The target is a NIPSNAP protein from Paraburkholderia: MFYELRTYICTPGRLHAVAERFEHPVLGIFHELGIQTIGFWTTEADSKSELIYLLKWNSEAERAEKMGAFLKDPRWLEAKLSSERDGPIVESFSAKTLTPTTFSALR

The starting nanobody, numbered sequentially rather than by an antibody scheme: QVQLQESGGGLVEAGGSLRLSCLGSGLTVPFLLDGWFRQAPGKEREFVASILWVTGRTNYADSVKGRFTISRDNAKNTVYLQMSSLKPEDTAVYYCAGVNKEGQVVWGQGTQVTVSS

Predicted structure:
């Protein structure tokens, strides 16, 4: 069991487009696949807009299976193409695997 | 480097037909999703049609449903848009696009379709 922190650095002016794509269809697909979402946050610092979210995984096998299914979901593919009709809305993406400490409330 | 090239645009009378082609050069594997968009002067680029690689499932904008057909020839790395019963409001630059297995969107340069009344 581990957490995954995922960070999208948004194209300038496109944070709302990224958030809207998460709101529909991404969250619905996550729910249908049983992907555990802990939270979604936005931040604006140093002229960068970011959308950051935290996922919980029981195993790497679960992560690989469910993220693989998500990346091929027709609703995701259609939303990706449509939301980016005027260019990319995400400049870069990063992910960190997190192991909780014994003093963390999320264990 | 993958490039998409549209062809088959031109001038056609209302009620006529055209077939657009989109050739994927440098493409070693098919896109997971292919699509067509169009942009009329002064308007935003709008969705026209899409086709999924794995299932062949298609999707169409309401304004073209029943008149336009998207198809794919995997051997030729080519996506087609068959347009029938064309109307003056179909006048636009038509763009093909695809989403590859890495999740990247690739766009063509566009081809002009002009429908005269």
């Amino acid at each position: 069991m581990f957490y995954e922190l995922r960070t999208y650095i948004c194209t300038p002016g496109r944070l709302h487009a990224v958030a809207e794509r998460f709101e529909h269809p991404v969250l619905g697909i996550f729910h249908e696949l049983g992907i555990q979402t802990i939270g979604f946050w936005t931040t604006e610092a140093d002229s960068k807009s970011e959308l950051i979210y935290l996922l919980k995984w029981n195993s790497e096998a679960e992560r690989a299976e469910k993220m693989g299914a998500f990346l091929k979901d027709p609703r995701w593919l259609e939303a990706k193409l449509s939301s980016e009709r005027d260019g990319p809305i995400v400049e870069s993406f990063s992910a960190k695997t997190l192991t909780p400490t014994t003093f963390s409330a999320l264990r | 480097q993958v490039q998409l090239q549209e062809s088959g645009g031109g001038l056609v009378e209302a009620g006529g037909s055209l077939r657009l082609s989109c050739l994927g050069s440098g493409l070693t594997v098919p896109f997971l999703l292919d699509g067509w968009f169009r942009q009329a002067p002064g308007k935003e680029r709008e969705f026209v049609a899409s086709i999924l690689w794995v299932t062949g499932r298609t999707n169409y904008a309401d304004s073209v449903k029943g008149r336009f057909t998207i198809s794919r020839d995997n051997a030729k790395n080519t996506v087609y848009l068959q347009m029938s019963s064309l109307k003056p409001e179909d006048t636009a630059v038509y763009y093909c696009a695809g989403v590859n297995k890495e999740g990247q969107v690739v766009w063509g340069q566009g081809t002009q379709v002009t429908v005269s009344s």

Every structure and every change in binding described here was computed from modelled interfaces, and none was measured.

Round 1 made two changes to the starting nanobody, L52Q in CDR2 and V105Y in CDR3, and the pair was predicted to destabilize the complex severely. In the parent, L52 rested against the target's P74, while V105 packed against the target's K80, L81 and E84. The variant had no reliable binding pose. Glutamine may have been too polar a partner for the proline ring, or tyrosine too bulky for the valine's place, but the two effects could not be separated.

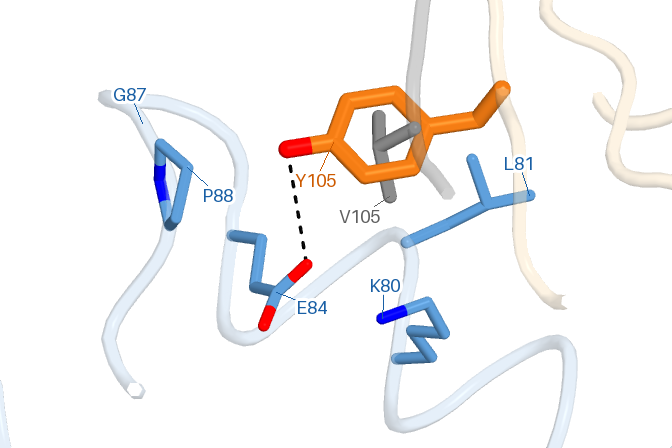
V105Y in close-up, with the old side chain in gray, the new one in orange, and target residues including K80, L81 and E84 in blue. Each close-up shows one of several predicted models, with close polar atoms joined by dashes; the discussion ignores those that don't recur across predictions.

Round 2 tried S50N alone, in CDR2, and gave what was expected to be a much weaker binder. The serine had only grazed the target's E78. Asparagine can hydrogen bond with a glutamate, yet the model could not place this variant with confidence. So light an original contact did little to explain the loss.

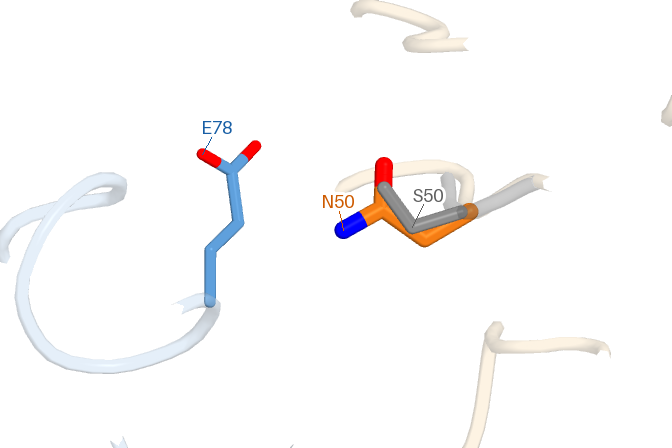
S50N beside the target's E78, with the variant laid onto the parent's pose.

In round 3, L52I came together with V99A in CDR3, and the complex was predicted to be far less stable. V99 had sat against the target's L77, K80 and L81, a helical patch of two leucines and the hydrocarbon stem of a lysine. Alanine would fill less of that space, while isoleucine would present a different shape to the target's P74. Either could have mattered, and no dependable pose emerged to show which.

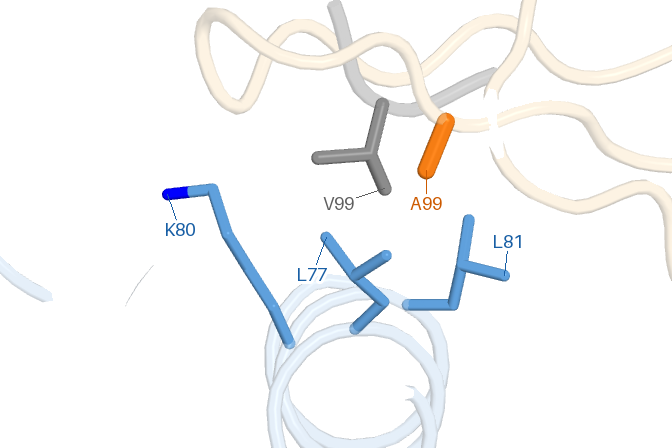
V99A with the target's L77, K80 and L81.

Round 4 put larger residues at the same two positions, with L52F and V99L. This variant was expected to bind far more weakly, and its position on the target was uncertain. Both new side chains were hydrophobic, like those they replaced, which suggested that greasiness alone was not enough. At least one of the sites, facing the target's P74 or its L77, K80 and L81, seemed sensitive to shape.

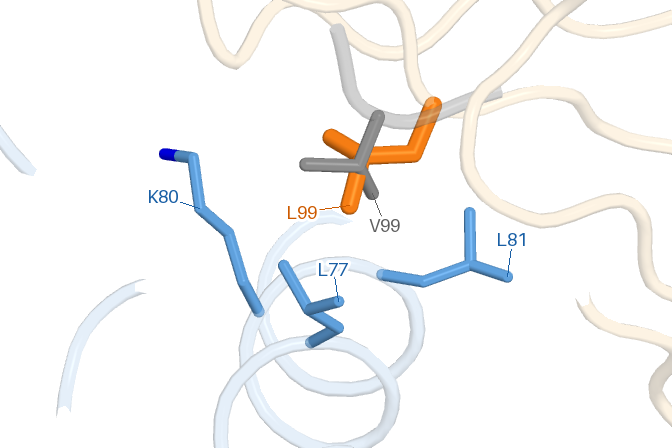
V99L alongside target residues L77, K80 and L81.

A97R, at the base of CDR3, was the only change in round 5, and it was predicted to destabilize the complex heavily. The small alanine had just brushed the target's L81. With arginine there, no convincing pose was found. A long, charged side chain probably had neither room nor a suitable partner so close to that leucine.

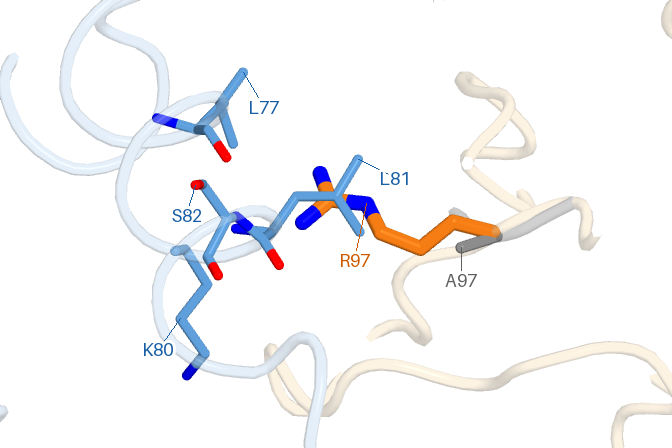
A97R laid onto the parent's pose, near the target's L77, K80, L81 and S82.

Round 6 combined L52Q with A97L, again for a much weaker expected binder. Leucine was a better chemical match than arginine for the target's L81, though still considerably larger than alanine. With the binder's leucine opposite the target's P74 also gone, and no trustworthy pose to inspect, the round could not show whether position 97 had room for it.

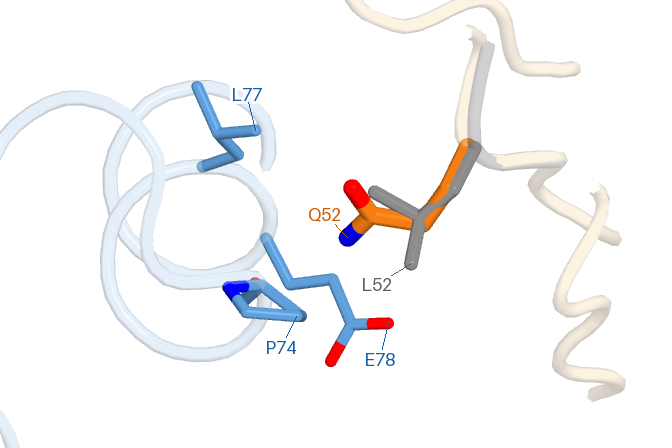
L52Q laid onto the parent's pose, with the target's P74, L77 and E78.

Round 7 moved to CDR1 with L33Y, for which the prediction was a large loss of stability. L33 had packed against the target's L77, E78 and L81, in the middle of the interface, and the tyrosine variant did not settle into a clear pose. A rigid ring with a polar hydroxyl may have fitted poorly where a compact aliphatic side chain had been.

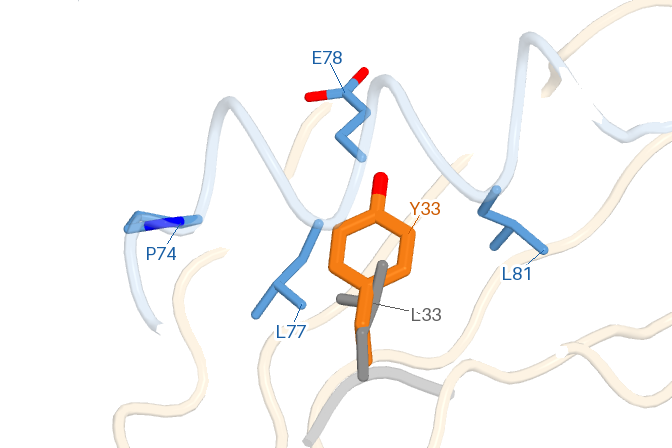
L33Y among target residues P74, L77, E78 and L81.

Round 8 changed two neighbors in CDR1, L33I and D34R, and together they were predicted to stabilize the complex. Isoleucine kept the leucine's contacts with the target's L77, E78 and L81. D34 had made no consistent contact, and the new arginine only skimmed the target's L81, while the binder's V105 and W107 lost their packing on that residue. The contacts therefore offered no clear explanation. A better fit from isoleucine was possible, as was a benefit from reversing the charge near an acidic residue such as the target's E78. Both changes were carried into the new parent.

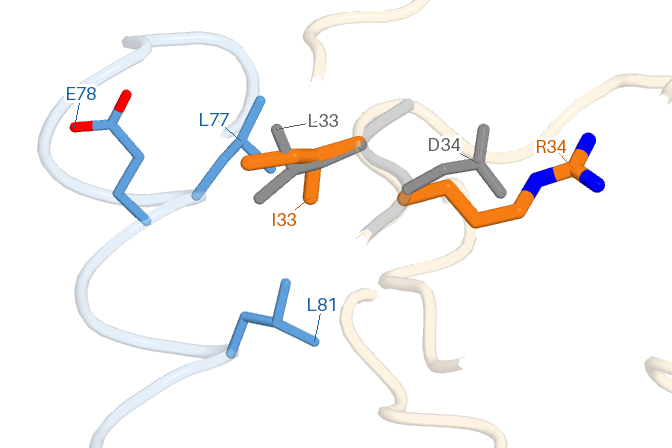
L33I and D34R with the target's L77, E78 and L81.

In round 9, I33L restored the original leucine and G35D added an aspartate nearby. The result was expected to be a far weaker binder than the parent. G35 had lain at the edge of contact with the target's L81, and the variant could not be placed reliably. Since leucine at 33 had supported a pose in the starting design, suspicion fell on putting a charge beside a hydrophobic surface, although G35D was not tested alone.

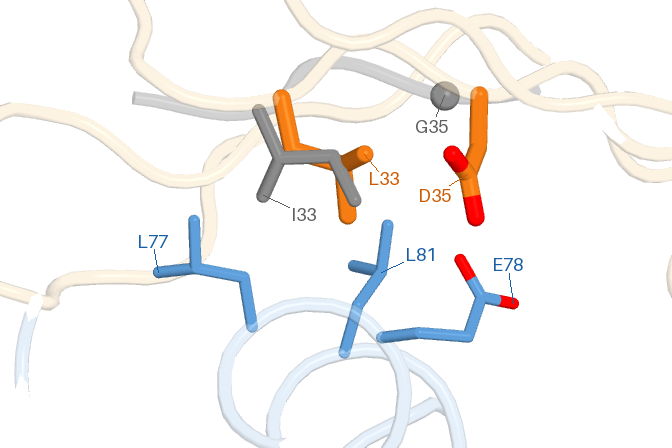
I33L and G35D near target residues L77, E78 and L81.

Round 10 introduced adjacent phenylalanines into CDR3 through G98F and V99F, which were predicted to destabilize the complex greatly. The glycine had made only glancing contact with the target's L81, and the valine had fitted against L77, K80 and L81. No credible pose remained. The rings may have crowded the helix, and losing glycine could also have restricted the loop's backbone.

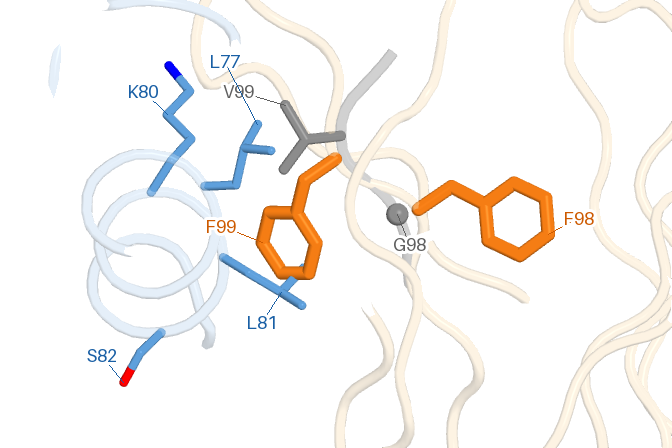
G98F and V99F laid onto the parent's pose, beside the target's L77, K80, L81 and S82.

Round 11 paired I33A with V99L, and binding was expected to be much weaker. In the parent, both binder residues pressed on the target's L77 and L81. Shrinking one while enlarging the other left no well-defined pose, so the extra bulk at 99 apparently could not make up for what was removed at 33, and may have done harm of its own.

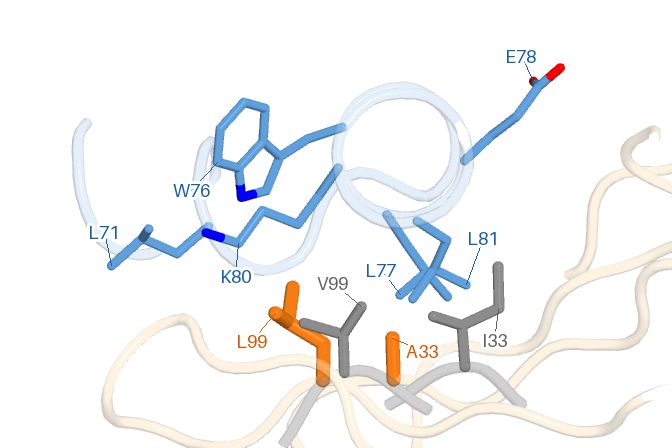
I33A and V99L with nearby target residues, including L77, E78, K80 and L81.

T28N, in CDR1, was tried in round 12 and left the predicted stability essentially unchanged. Neither threonine nor asparagine made lasting contact with the target, consistent with a small polar swap away from the interface. The parent stayed as it was.

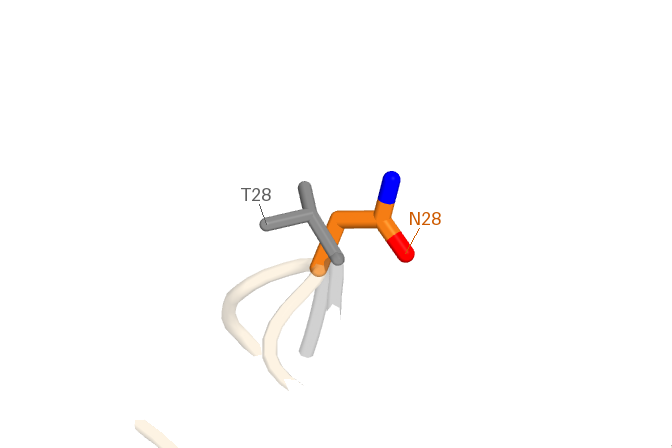
T28N, with no target residue close enough to be drawn.

Round 13 tested L52F by itself, and it was predicted to destabilize the complex substantially. Whereas leucine had packed only against the target's P74, phenylalanine also reached L77 and E78, and the nanobody shifted on the target. The ring may have gained those contacts by pushing the rest of the interface out of register. Touching more of the target did not amount to a better predicted fit.

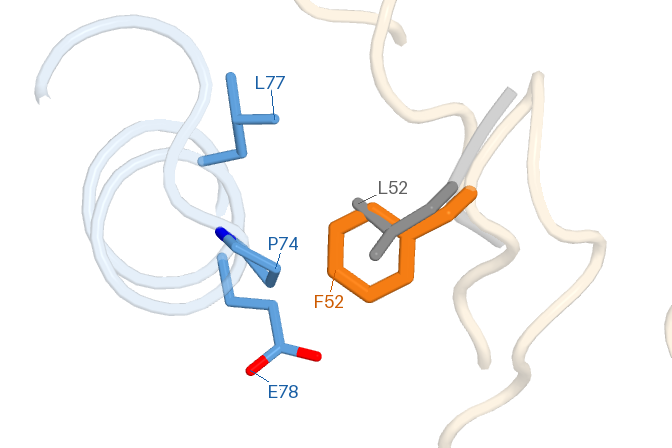
L52F against the target's P74, L77 and E78.

Round 14 made the single CDR3 change G103Q and produced a stronger expected binder. The glycine had used its backbone to hydrogen bond with the target's K80. Glutamine kept that bond and reached further, packing against the target's L71 and forming hydrogen bonds with the L71 backbone and with W76. Its length and amide tip seemed well suited to this spot, adding polar partners without giving up the existing bond. G103Q became part of the parent.

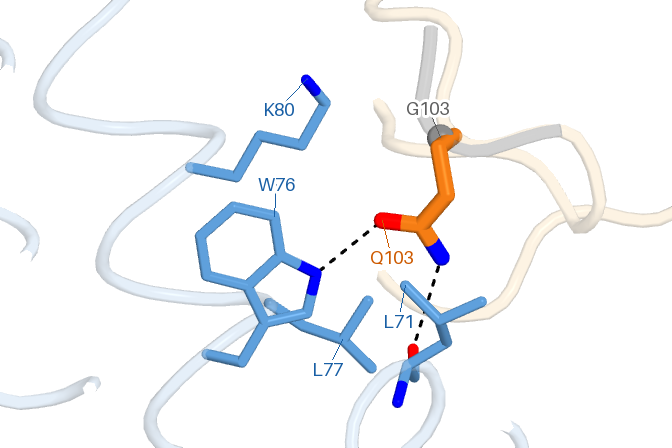
G103Q with target residues L71, W76, L77 and K80.

Round 15 replaced two glycines, through G35E and G98L, and the complex was predicted to be less stable. G35 had no regular contact in this parent, but the glutamate packed on the target's L81. Leucine at 98 hardly touched L81, just like the glycine before it. Elsewhere, the binder's V105 regained L81 while its F37 lost the target's S82. A carboxylate against a leucine was a plausible cost, in line with the aspartate tried earlier, though the change at 98 could also have contributed.

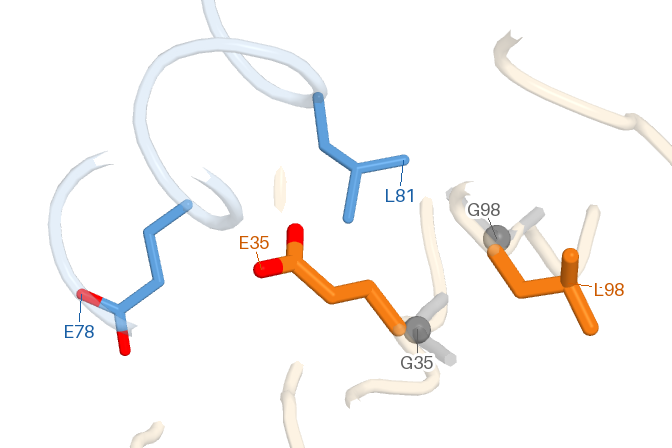
G35E and G98L near the target's E78 and L81.

With I33F in round 16, the nanobody was expected to be a weaker binder. Phenylalanine retained the target's L77, E78 and L81 and added P74, and the binder's F47, A97 and V105 picked up packing as well. However, V99 lost the target's K80, and the target's R85 lost both its packing with framework residue F37 and its backbone hydrogen bond from framework residue R45. As with tyrosine, an aromatic ring seemed too large here, in this case gaining local contact at the expense of the framework's hold.

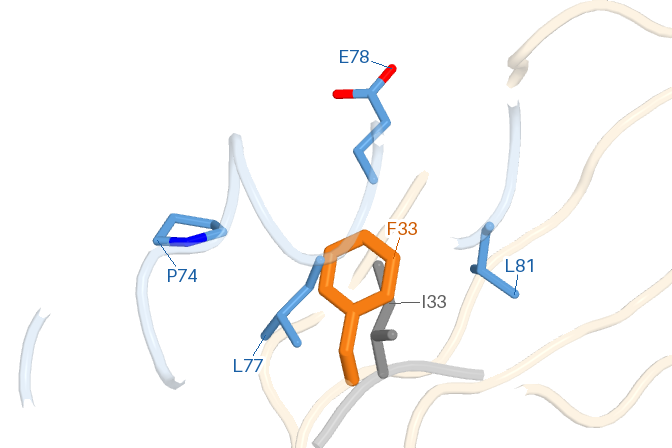
I33F among the target's P74, L77, E78 and L81.

Round 17 brought back T28N together with W53S in CDR2, a combination predicted to stabilize the complex. Neither position had a persistent target contact before or after, so the contacts did not account for the gain. Because T28N alone had been neutral in an earlier parent, W53S was the likelier contributor, perhaps through an effect on the loop holding the binder's L52. Both changes were kept.

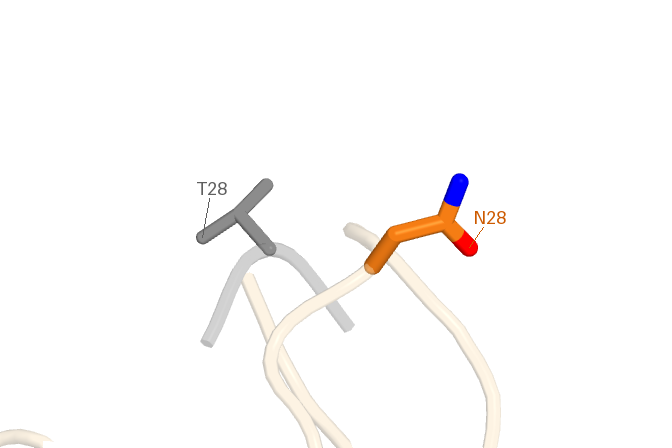
T28N in this variant, with no target residue near enough to appear.

Round 18 combined S50R with V99L, and the variant was expected to be a much weaker binder. Where serine had scarcely reached the target's E78, arginine packed against it and formed a salt bridge. Leucine at 99 kept the target's L77 and K80 but lost L81. The binder's I33 also lost L81, although V105 gained it. The salt bridge evidently did not compensate, and disturbed packing around L81 was a likely cost, though either change could have caused it.

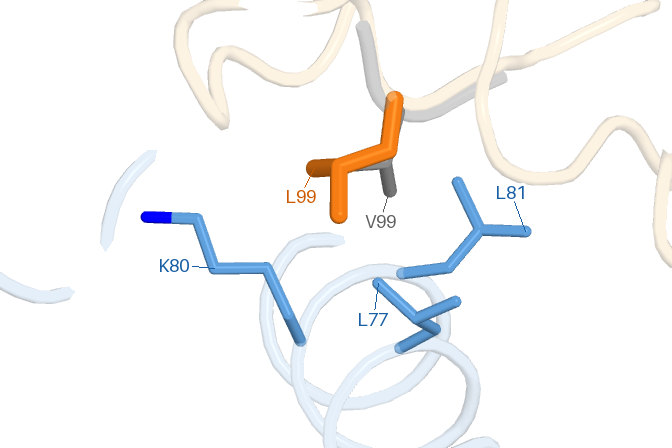
V99L beside the target's L77, K80 and L81.

The best design overall came from round 17 and carried T28N, L33I, D34R, W53S and G103Q. It had a confidently modelled interface and was expected to be a far stronger binder than the starting nanobody.

Its sequence was: QVQLQESGGGLVEAGGSLRLSCLGSGLNVPFLIRGWFRQAPGKEREFVASILSVTGRTNYADSVKGRFTISRDNAKNTVYLQMSSLKPEDTAVYYCAGVNKEQQVVWGQGTQVTVSS

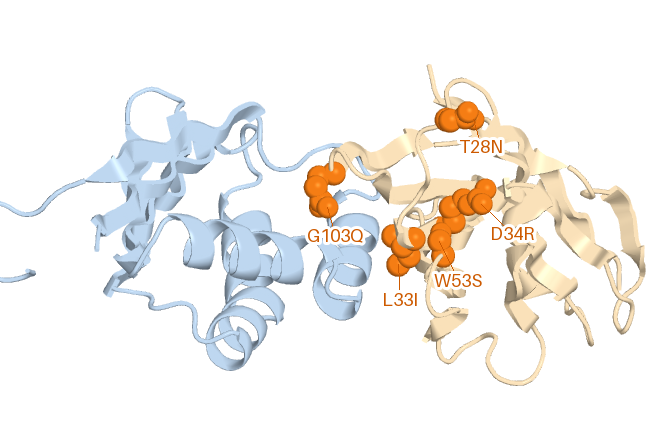
The whole final complex, with the target in pale blue, the binder in pale orange, and side chains that differ from the start as orange spheres.

For this target, the predictions favored compact aliphatic side chains against the helical face around L77 and L81. The binder's I33 and V99 covered both leucines, supported by L32 on L77, L52 on P74, and V105 on K80 and E84. The framework mattered too: F37 packed on the target's L81, S82 and R85, W107 packed on R85, and R45 hydrogen bonded to R85 through the backbone.

Polar residues were favored around that core where they had partners. Glutamine at binder position 103, reaching the target's L71 and W76 while keeping the backbone bond to K80, was the one gain traced to a single change. The binder's unchanged R57 also packed on P74 and formed a salt bridge with E78 in the final model. Arginine at 34 and serine at 53 belonged to favored pairs, without an evident role at the interface.

The predictions argued against aromatic rings at binder positions 33 and 52, asparagine at 50 and arginine at 97. Every variant that replaced V99, put an acid at 35 or enlarged G98 also fared worse, though always with a second change present. Overall, they favored keeping small residues small near the target's L81, preserving the snug hydrophobic core and the framework's hold on R85, and adding hydrogen bonds at the rim.